# Shaping an antibody interface on a bacterial nucleotidyl transferase domain

The target is a bacterial protein containing a polymerase nucleotidyl transferase domain, and the sequence used may cover just one domain. The binder is an antibody Fv, numbered sequentially along its heavy and light chains.

Target sequence: MPETKIIEVVKELNKIVKESYEGFIGSYLYGSQVKGTAHKESDIDIVLLFNSELTHRQERDLAGIIGNVEYKYDVFIDYHPYTMQQLKRNPFYYESVVEEGKYFDREAA

Starting Fv: VH: QVQLVQSGAEVAKPGTSVKLSCKASGYTFTSYYIQWVKQRPGQGLEWIGTINPESGRTGYAQKFQGKATLTADKSSKTVYMHLSSLASEDSAVYYCARDFYRRNNRGDYWGQGTSVTVSS VL: DIVMTQSHLSMSTSLGDPVSITCKASQDVKSPLAWYQQKPGQSPRRLIYSKRSKFIGVPDRFTGSGAGTDFTFTISSVQAEDLAVYYCQQRFDLPFTFGGGTKLEIK

A model of the two together, with the target as the first chain:
Amino acid sequence: MPETKIIEVVKELNKIVKESYEGFIGSYLYGSQVKGTAHKESDIDIVLLFNSELTHRQERDLAGIIGNVEYKYDVFIDYHPYTMQQLKRNPFYYESVVEEGKYFDREAA
Amino acid sequence: QVQLVQSGAEVAKPGTSVKLSCKASGYTFTSYYIQWVKQRPGQGLEWIGTINPESGRTGYAQKFQGKATLTADKSSKTVYMHLSSLASEDSAVYYCARDFYRRNNRGDYWGQGTSVTVSS
Amino acid sequence: DIVMTQSHLSMSTSLGDPVSITCKASQDVKSPLAWYQQKPGQSPRRLIYSKRSKFIGVPDRFTGSGAGTDFTFTISSVQAEDLAVYYCQQRFDLPFTFGGGTKLEIK
Repeated sequence: MPETKIIEVVKELNKIVKESYEGFIGSYLYGSQVKGTAHKESDIDIVLLFNSELTHRQERDLAGIIGNVEYKYDVFIDYHPYTMQQLKRNPFYYESVVEEGKYFDREAA
Repeated sequence: QVQLVQSGAEVAKPGTSVKLSCKASGYTFTSYYIQWVKQRPGQGLEWIGTINPESGRTGYAQKFQGKATLTADKSSKTVYMHLSSLASEDSAVYYCARDFYRRNNRGDYWGQGTSVTVSS
Repeated sequence: DIVMTQSHLSMSTSLGDPVSITCKASQDVKSPLAWYQQKPGQSPRRLIYSKRSKFIGVPDRFTGSGAGTDFTFTISSVQAEDLAVYYCQQRFDLPFTFGGGTKLEIK
């Protein structure tokens, strides 16, 4: 079970991304924050799921959004904007993210 | 302290098989994947495959399909690689290494390597 | 398979100088591009696990960068212990292919 602060970070990020990106589907929180092995130096590992690949400009704008959230909460977010098709290209990553991760659909806020 | 201890050097005849081991300690065995990497003398690194010790799920490079088989034993915290139909090109050092897809940016840990020599 | 090309088999540099090692992917590999160091007689060690993300304890002089298909590993001030072969590896798609390696030599 992720800490309350981490859930707040993910929900706020979902809200901002939903408002800025029509193709946003939802996000997966995965890695140590989900497995119960997190410590104070742990990254927040997030996949941001989109219905189509982002343009270079869209990725640059997303980096700005992530940076603002990182600054507000004093956290480091290791984020990856992917389509489901891209995510499935690495079955180990798919397993860690989709099968073992925690999903926050676009309406989770 | 995290350790990956690999089995000893192997000398084998062409056409036979060997089973290499990689014993993990100092961490939760099922929380990390284990990858295997081949390095022929004086040459670069080559990814063989990866195993999830929790589920047993594996993935291999196509050239190692049918050559290498990865298995894991949770009770002994050991991953095994079986190499079949050995040929001269299988002579190499084989490394196991902890993969972090299931964990954060803490240390990268490798076994010491196992030398396999296939003599004709 | 995604081909990772390191165009320089070796590079010579002087202590204290910067050096950059390049790696080119045959297609866009997104974020999961790793860099490894292998010192003589030792096992490899992964330094960079996601373009520019470093493992804890990796010295500040090691950095990674890249865009599209072109990636760079930089040592800002080369030290004697940096004598090694450096490999890139993409981890976007199976198989997780390595580059051929670049040997760093100290003059």

The site spanned a helical stretch of the target from Gln86 to Glu100, along with nearby strands and loops. Every complex described here was modelled, so the structures and outcomes are predictions, not measurements. Each mutant was built on the best design so far, called the working design, and compared with it.

## Aromatic contacts and the rim of the site

With heavy Y33Q + light P32M + light L94E, the modelled interface deteriorated. Heavy Tyr33 had rested on target Phe92 and hydrogen-bonded to its backbone, Glu95 and Ser96. Light Leu94 had lain against target Pro91, while light Pro32 only grazed Tyr82. The mutant had no reliable pose, but replacing a ring and a leucine with polar groups may have cost nonpolar contact.

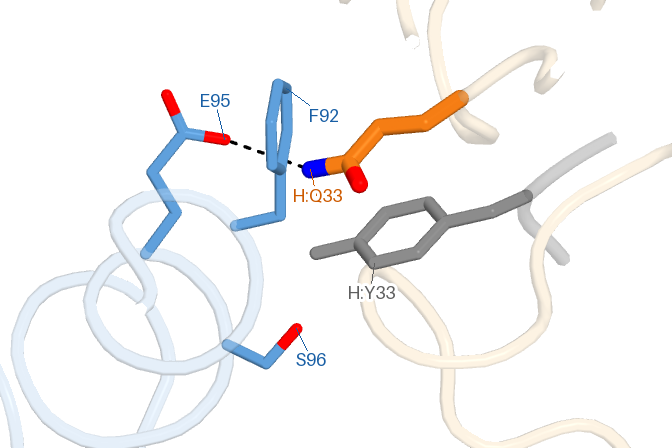
Heavy Y33Q beside target Phe92, Glu95 and Ser96, with the old side chain gray, the new one orange and target residues blue. These views use one predicted model apiece and draw its polar contacts as dashes; the text follows the consensus of the predictions, so the two can differ.

Heavy Y101S left computed binding about level. This CDR-H3 tyrosine had hydrogen-bonded to target Asn90 and leaned on Tyr93, whereas serine made a backbone hydrogen bond to Ser96. The ring therefore seemed dispensable at this stage, though the mutation was not kept.

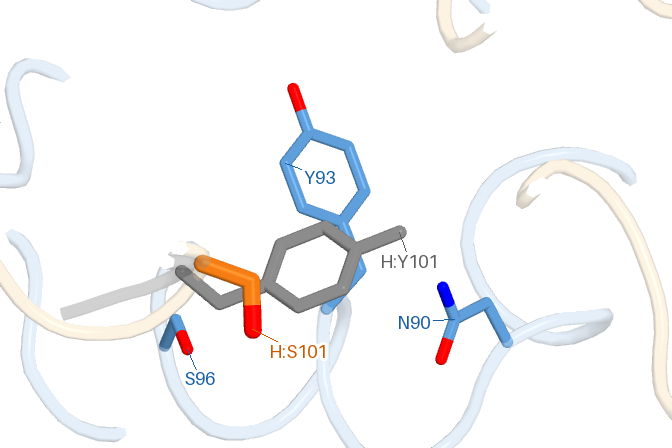
Heavy Y101S with target Asn90, Tyr93 and Ser96.

Heavy T50I + G59V + R106Y ranked far worse. Thr50 had sat against target Phe92, Gly59 had brushed it, and Arg106 had stacked against and hydrogen-bonded to target His39. Larger branched residues might have crowded Phe92, but with the pose uncertain, no single cause could be identified.

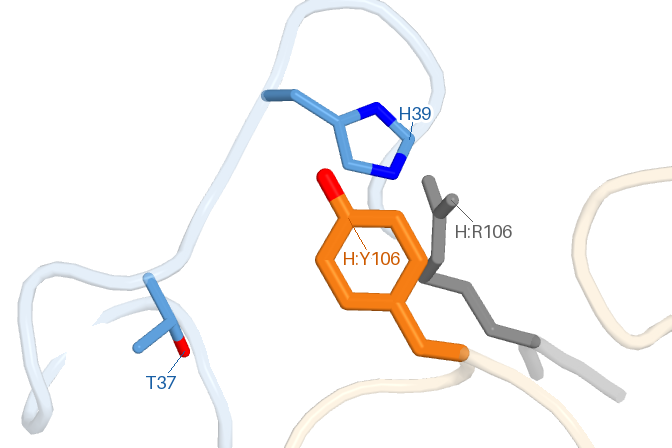
Heavy R106Y near target Thr37 and His39.

Light K30M made little difference to computed binding and was set aside. In CDR-L1, lysine had formed salt bridges with target Glu53 and Glu59 and touched Tyr82. Methionine lay against Tyr82 and Gln86, apparently trading charge pairing for packing of similar value.

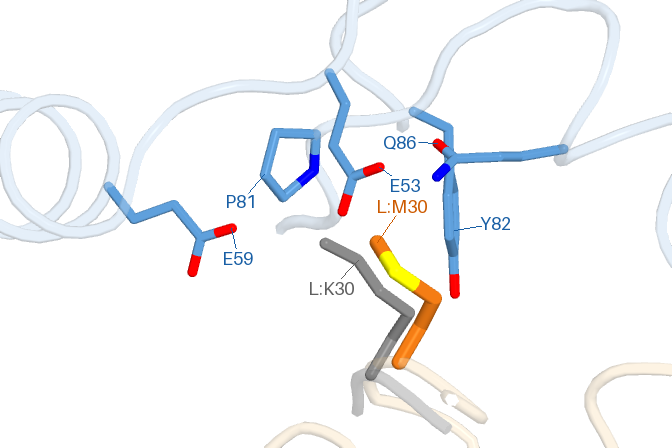
Light K30M among target Glu53, Glu59, Pro81, Tyr82 and Gln86.

## CDR-H2 and its neighboring loops

Heavy S55E + G59R + Y101F scored on a par with the working design and was not adopted. Arg59 reached target Pro91 and Phe92, and Phe101 gave up the Asn90 hydrogen bond while contacting Phe92 and Tyr93. However, Glu55 brought negative charge close to target Glu95 and Glu100, and heavy Arg102 lost its salt bridge to Glu100. Gains and losses may have cancelled.

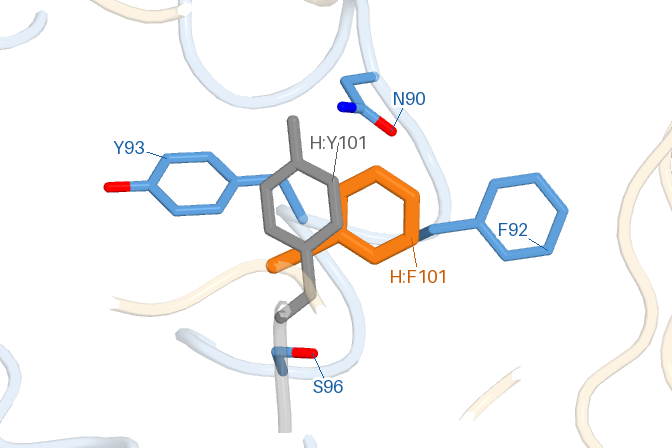
Heavy Y101F with target Asn90, Phe92, Tyr93 and Ser96.

Computed binding fell steeply for heavy N52L + heavy Y101G + light K30D. Leucine could not reproduce the hydrogen bond from heavy Asn52 to target Glu95, and glycine removed the Tyr101 side chain. Aspartate put a negative charge where light Lys30 had paired with target glutamates. Repulsion was plausible, but no trustworthy pose emerged to support it.

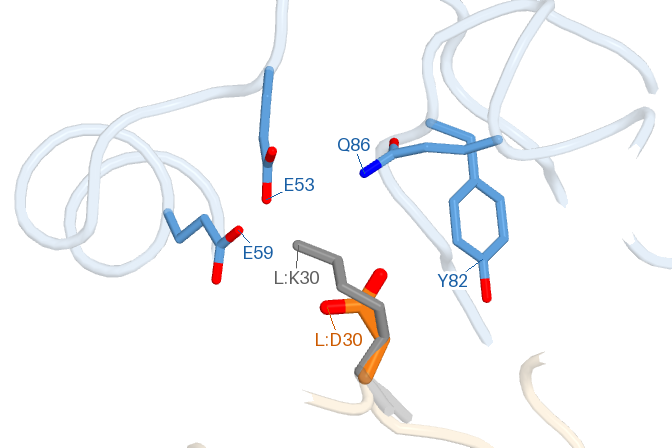
Light K30D laid onto the earlier design's pose, near target Glu53, Glu59, Tyr82 and Gln86.

Heavy G59S + heavy Y101S + light F92Q also scored far below the working design, and its pose was unresolved. Light Phe92 in CDR-L3 had nestled against target Tyr82, Gln86 and Arg89. Since Y101S alone had been neutral, suspicion fell on losing that ring, although G59S or the combination could have contributed.

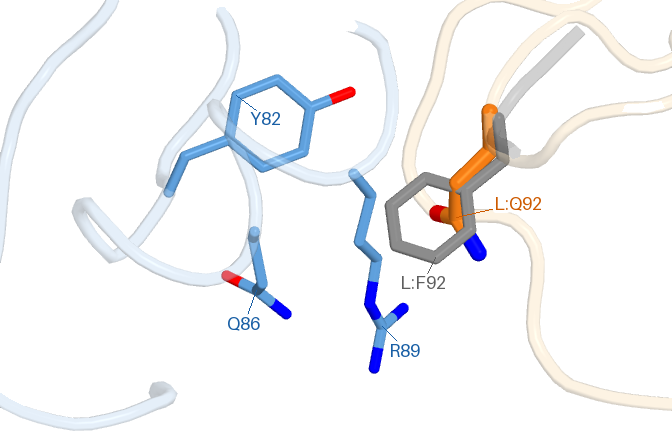
Light F92Q with target Tyr82, Gln86 and Arg89.

Heavy N52I + heavy R57E + light D93P was computed to be unfavorable. It removed the Asn52 hydrogen bond to target Glu95, reversed the charge of Arg57, which had paired with Glu95 and Glu99, and eliminated the Asp93 salt bridge to target Arg89. Placing an acid opposite an acidic helix was a likely liability, though the model could not place this mutant with confidence.

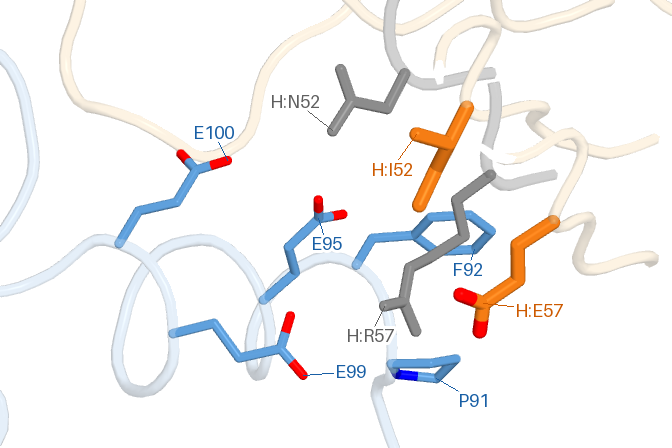
Heavy R57E and N52I near target Pro91, Phe92, Glu95, Glu99 and Glu100.

## The surface around target Pro91 and Phe92

Light L94W ranked worse. Tryptophan sat against target Pro91 just as leucine had, so the contacts did not explain the drop. Its bulk may have fitted this part of CDR-L3 poorly.

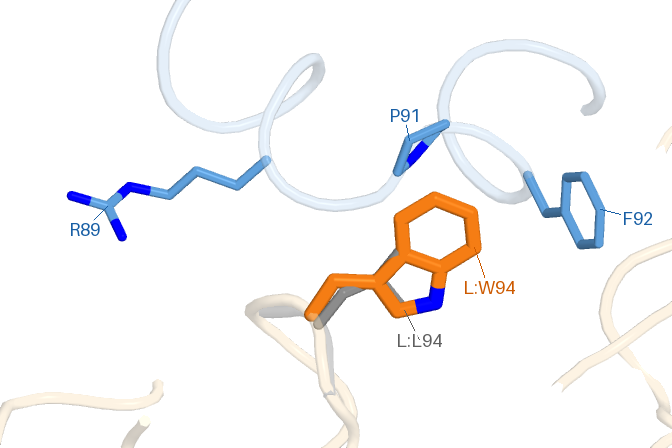
Light L94W beside target Arg89, Pro91 and Phe92.

Under heavy T58Y, the modelled interface held steady. Both threonine and tyrosine only skimmed target Phe92, suggesting a peripheral position, and the mutation was left behind.

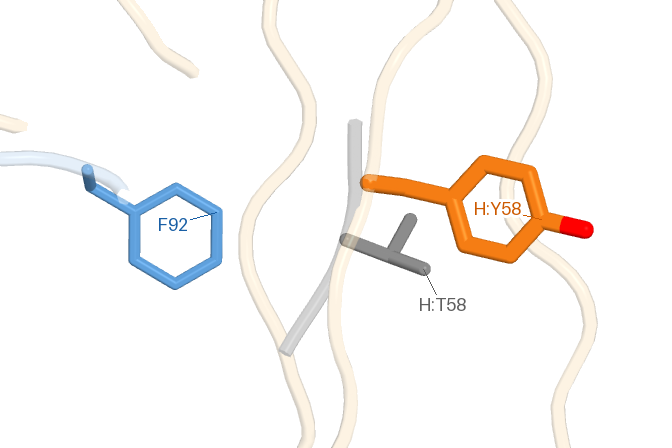
Heavy T58Y and target Phe92.

Heavy Y33F + light Y49G + light I56V ranked about even and was not retained. Phe33 kept the ring contact with target Phe92 without tyrosine's hydrogen bonds. Gly49 lost a framework hydrogen bond to target Asp43, and Val56 lost a faint contact with Glu41. The ring at heavy 33 thus appeared to matter more than its hydroxyl.

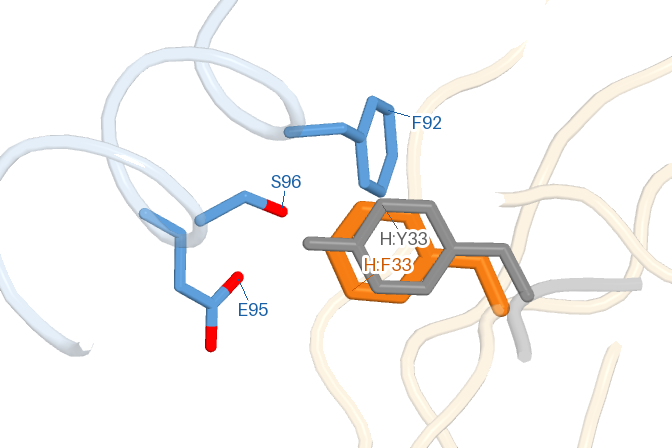
Heavy Y33F with target Phe92, Glu95 and Ser96.

Computed binding went down with light F92W + D93Y + F96Y. Trp92 kept target Tyr82 and Gln86, exchanged Arg89 for Tyr93, and made a backbone hydrogen bond to Asn90. Light Tyr93 touched Arg89 without a salt bridge, and Tyr96 hydrogen-bonded to Asn90. Meanwhile heavy Tyr101 lost its bond to Asn90 and heavy Arg102 its pairing with Glu100, so the enlarged loop may have disturbed CDR-H3.

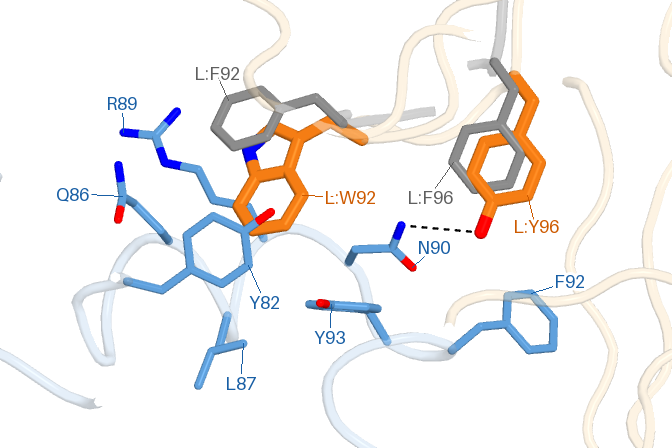
Light F92W and F96Y with target Tyr82, Gln86, Leu87, Arg89, Asn90, Phe92 and Tyr93.

Heavy R102L + light I56V + light L94G scored below the working design and gave no dependable pose. Arg102 had paired with target Glu100, despite lying near the positive Lys35, and glycine removed the side chain that covered Pro91. Either loss could have mattered more than I56V, which had appeared in a neutral mutant.

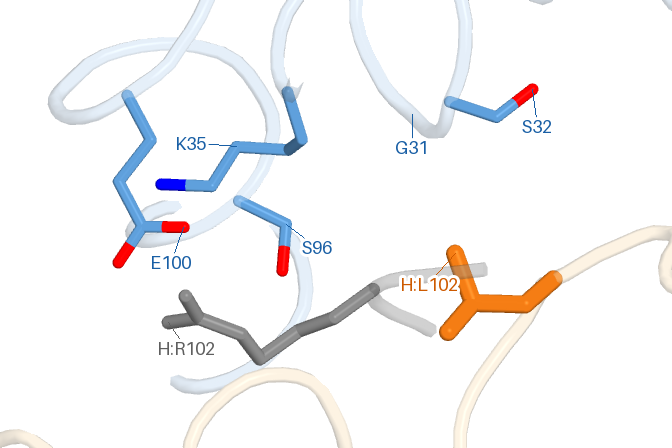
Heavy R102L laid onto the earlier design's pose, near target Gly31, Ser32, Lys35, Ser96 and Glu100.

## CDR-H3 and the light-chain loops

With heavy T58I + heavy N104R + light L94V, the modelled interface improved, and this mutant became the working design. In CDR-H3, Asn104 had hydrogen-bonded to target Ser42, whereas the longer, positive arginine formed salt bridges with Asp43 and Asp45. Val94 stayed on Pro91 and added a main-chain hydrogen bond with Arg89, while Ile58 remained peripheral. These gains apparently outweighed the hydrogen bonds lost by heavy Tyr101 and light Tyr49, but no mutation could be credited alone.

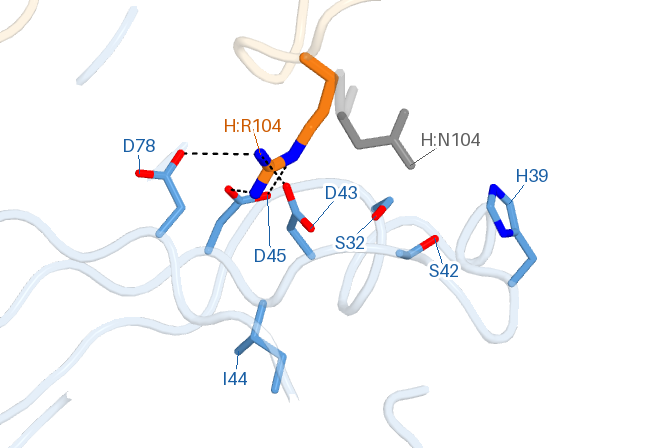
Heavy N104R among target Ser32, His39, Ser42, Asp43, Ile44, Asp45 and Asp78.

Light D93Q raised computed binding and was carried forward. In the working design, Asp93 had by now been resting against target Arg89 without a salt bridge, and glutamine did likewise. Heavy Arg57 gained contact with Pro91. The contacts explained little, but an unpaired charge may have been costly to bury.

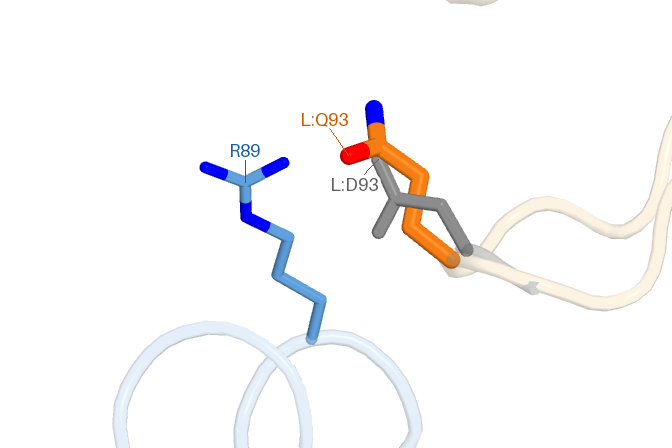
Light D93Q beside target Arg89.

Light K30M + R91S + Q93S ranked better and took over as the working design. Met30 exchanged the Glu53 salt bridge for packing on target Tyr82 and Gln86, Ser91 preserved a backbone hydrogen bond to Asn90, and Ser93 added a hydrogen bond to Arg89. Heavy Tyr101 now engaged target Glu95 and Glu100. Because K30M had been neutral earlier, the gain may have come from the serines or from the new context.

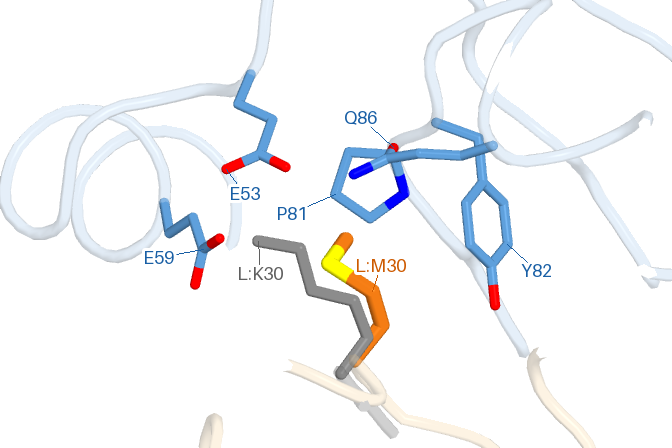
Light K30M with target Glu53, Glu59, Pro81, Tyr82 and Gln86.

Light F55S was computed to be unfavorable. Neither residue at this CDR-L2 position made lasting contact with the target. Yet heavy Tyr101 lost its packing on Glu95 and Glu100, and heavy Arg102 lost a main-chain hydrogen bond with target Ser32. Phe55 may have been supporting CDR-H3 from within the antibody.

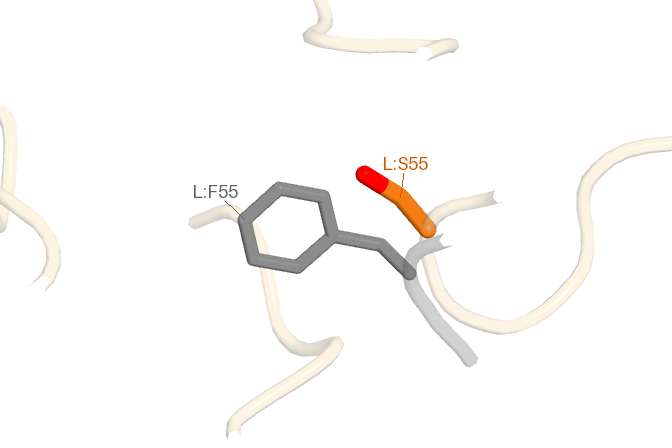
Light F55S, with no target residue close enough to be drawn.

The modelled interface deteriorated with heavy R57N + light Q27I + light M30I. Asn57 lost arginine's salt bridges to target Glu95 and Glu99 and scarcely reached Phe92. Ile27 could not hydrogen-bond to Arg89 as glutamine had, and Ile30 contacted Pro81 and Tyr82 instead of Tyr82 and Gln86. The lost polar contacts were a plausible cause, though their shares could not be separated.

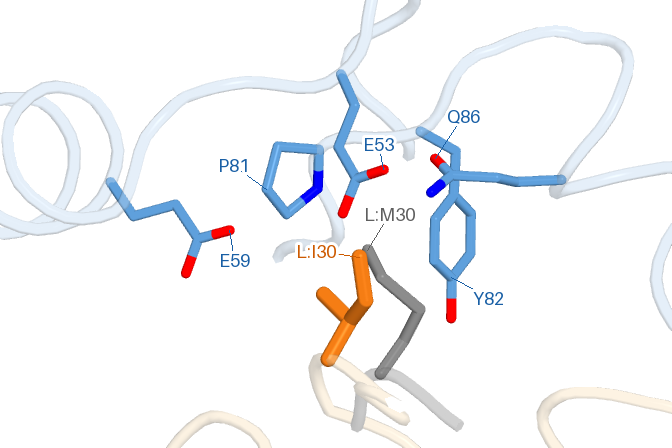
Light M30I near target Glu53, Glu59, Pro81, Tyr82 and Gln86.

## What this target wants from a binder

The best design carried heavy T58I + N104R and light K30M + R91S + D93S + L94V. It had a confidently modelled interface, and its predicted binding ranked far above that of the starting Fv.

Final Fv: VH: QVQLVQSGAEVAKPGTSVKLSCKASGYTFTSYYIQWVKQRPGQGLEWIGTINPESGRIGYAQKFQGKATLTADKSSKTVYMHLSSLASEDSAVYYCARDFYRRRNRGDYWGQGTSVTVSS VL: DIVMTQSHLSMSTSLGDPVSITCKASQDVMSPLAWYQQKPGQSPRRLIYSKRSKFIGVPDRFTGSGAGTDFTFTISSVQAEDLAVYYCQQSFSVPFTFGGGTKLEIK

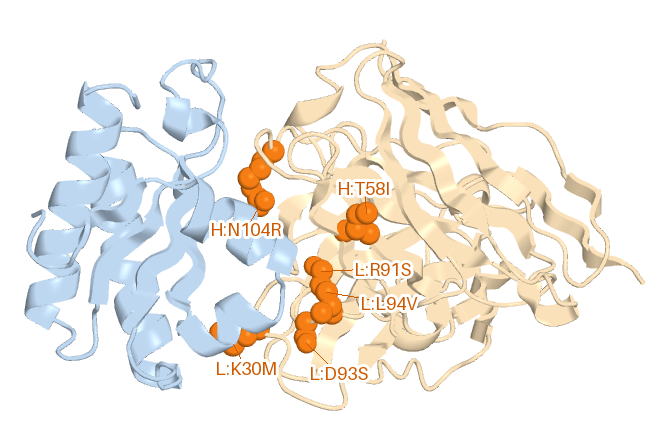
The final complex, with the target pale blue, the binder pale orange and side chains that differ from the start as orange spheres.

The predictions favored close packing around target Pro91 and Phe92, supplied by an aromatic ring at heavy 33, heavy Thr50, light Phe96 and a modest aliphatic residue at light 94. Light Phe92 and Met30 covered target Tyr82 and Gln86, although lysine also served at light 30.

Opposite the target's acids, the models favored arginine: heavy 57 for Glu95 and Glu99, heavy 102 for Glu100, and heavy 104, which finally paired with Asp45 and Asp78. Heavy Asn52, Ser55 and Tyr101 added hydrogen bonds to the acidic helix. Around target Arg89 and Asn90, neutral polar residues at light 27, 91 and 93 were preferred.

The clearest changes to avoid, each tested alone, were tryptophan at light 94 and serine in place of light Phe55, which lay outside the interface. Combined mutants also argued, less firmly, against acids facing the target's glutamates, removing the rings at heavy 33 or light 92, and enlarging several CDR-L3 residues at once.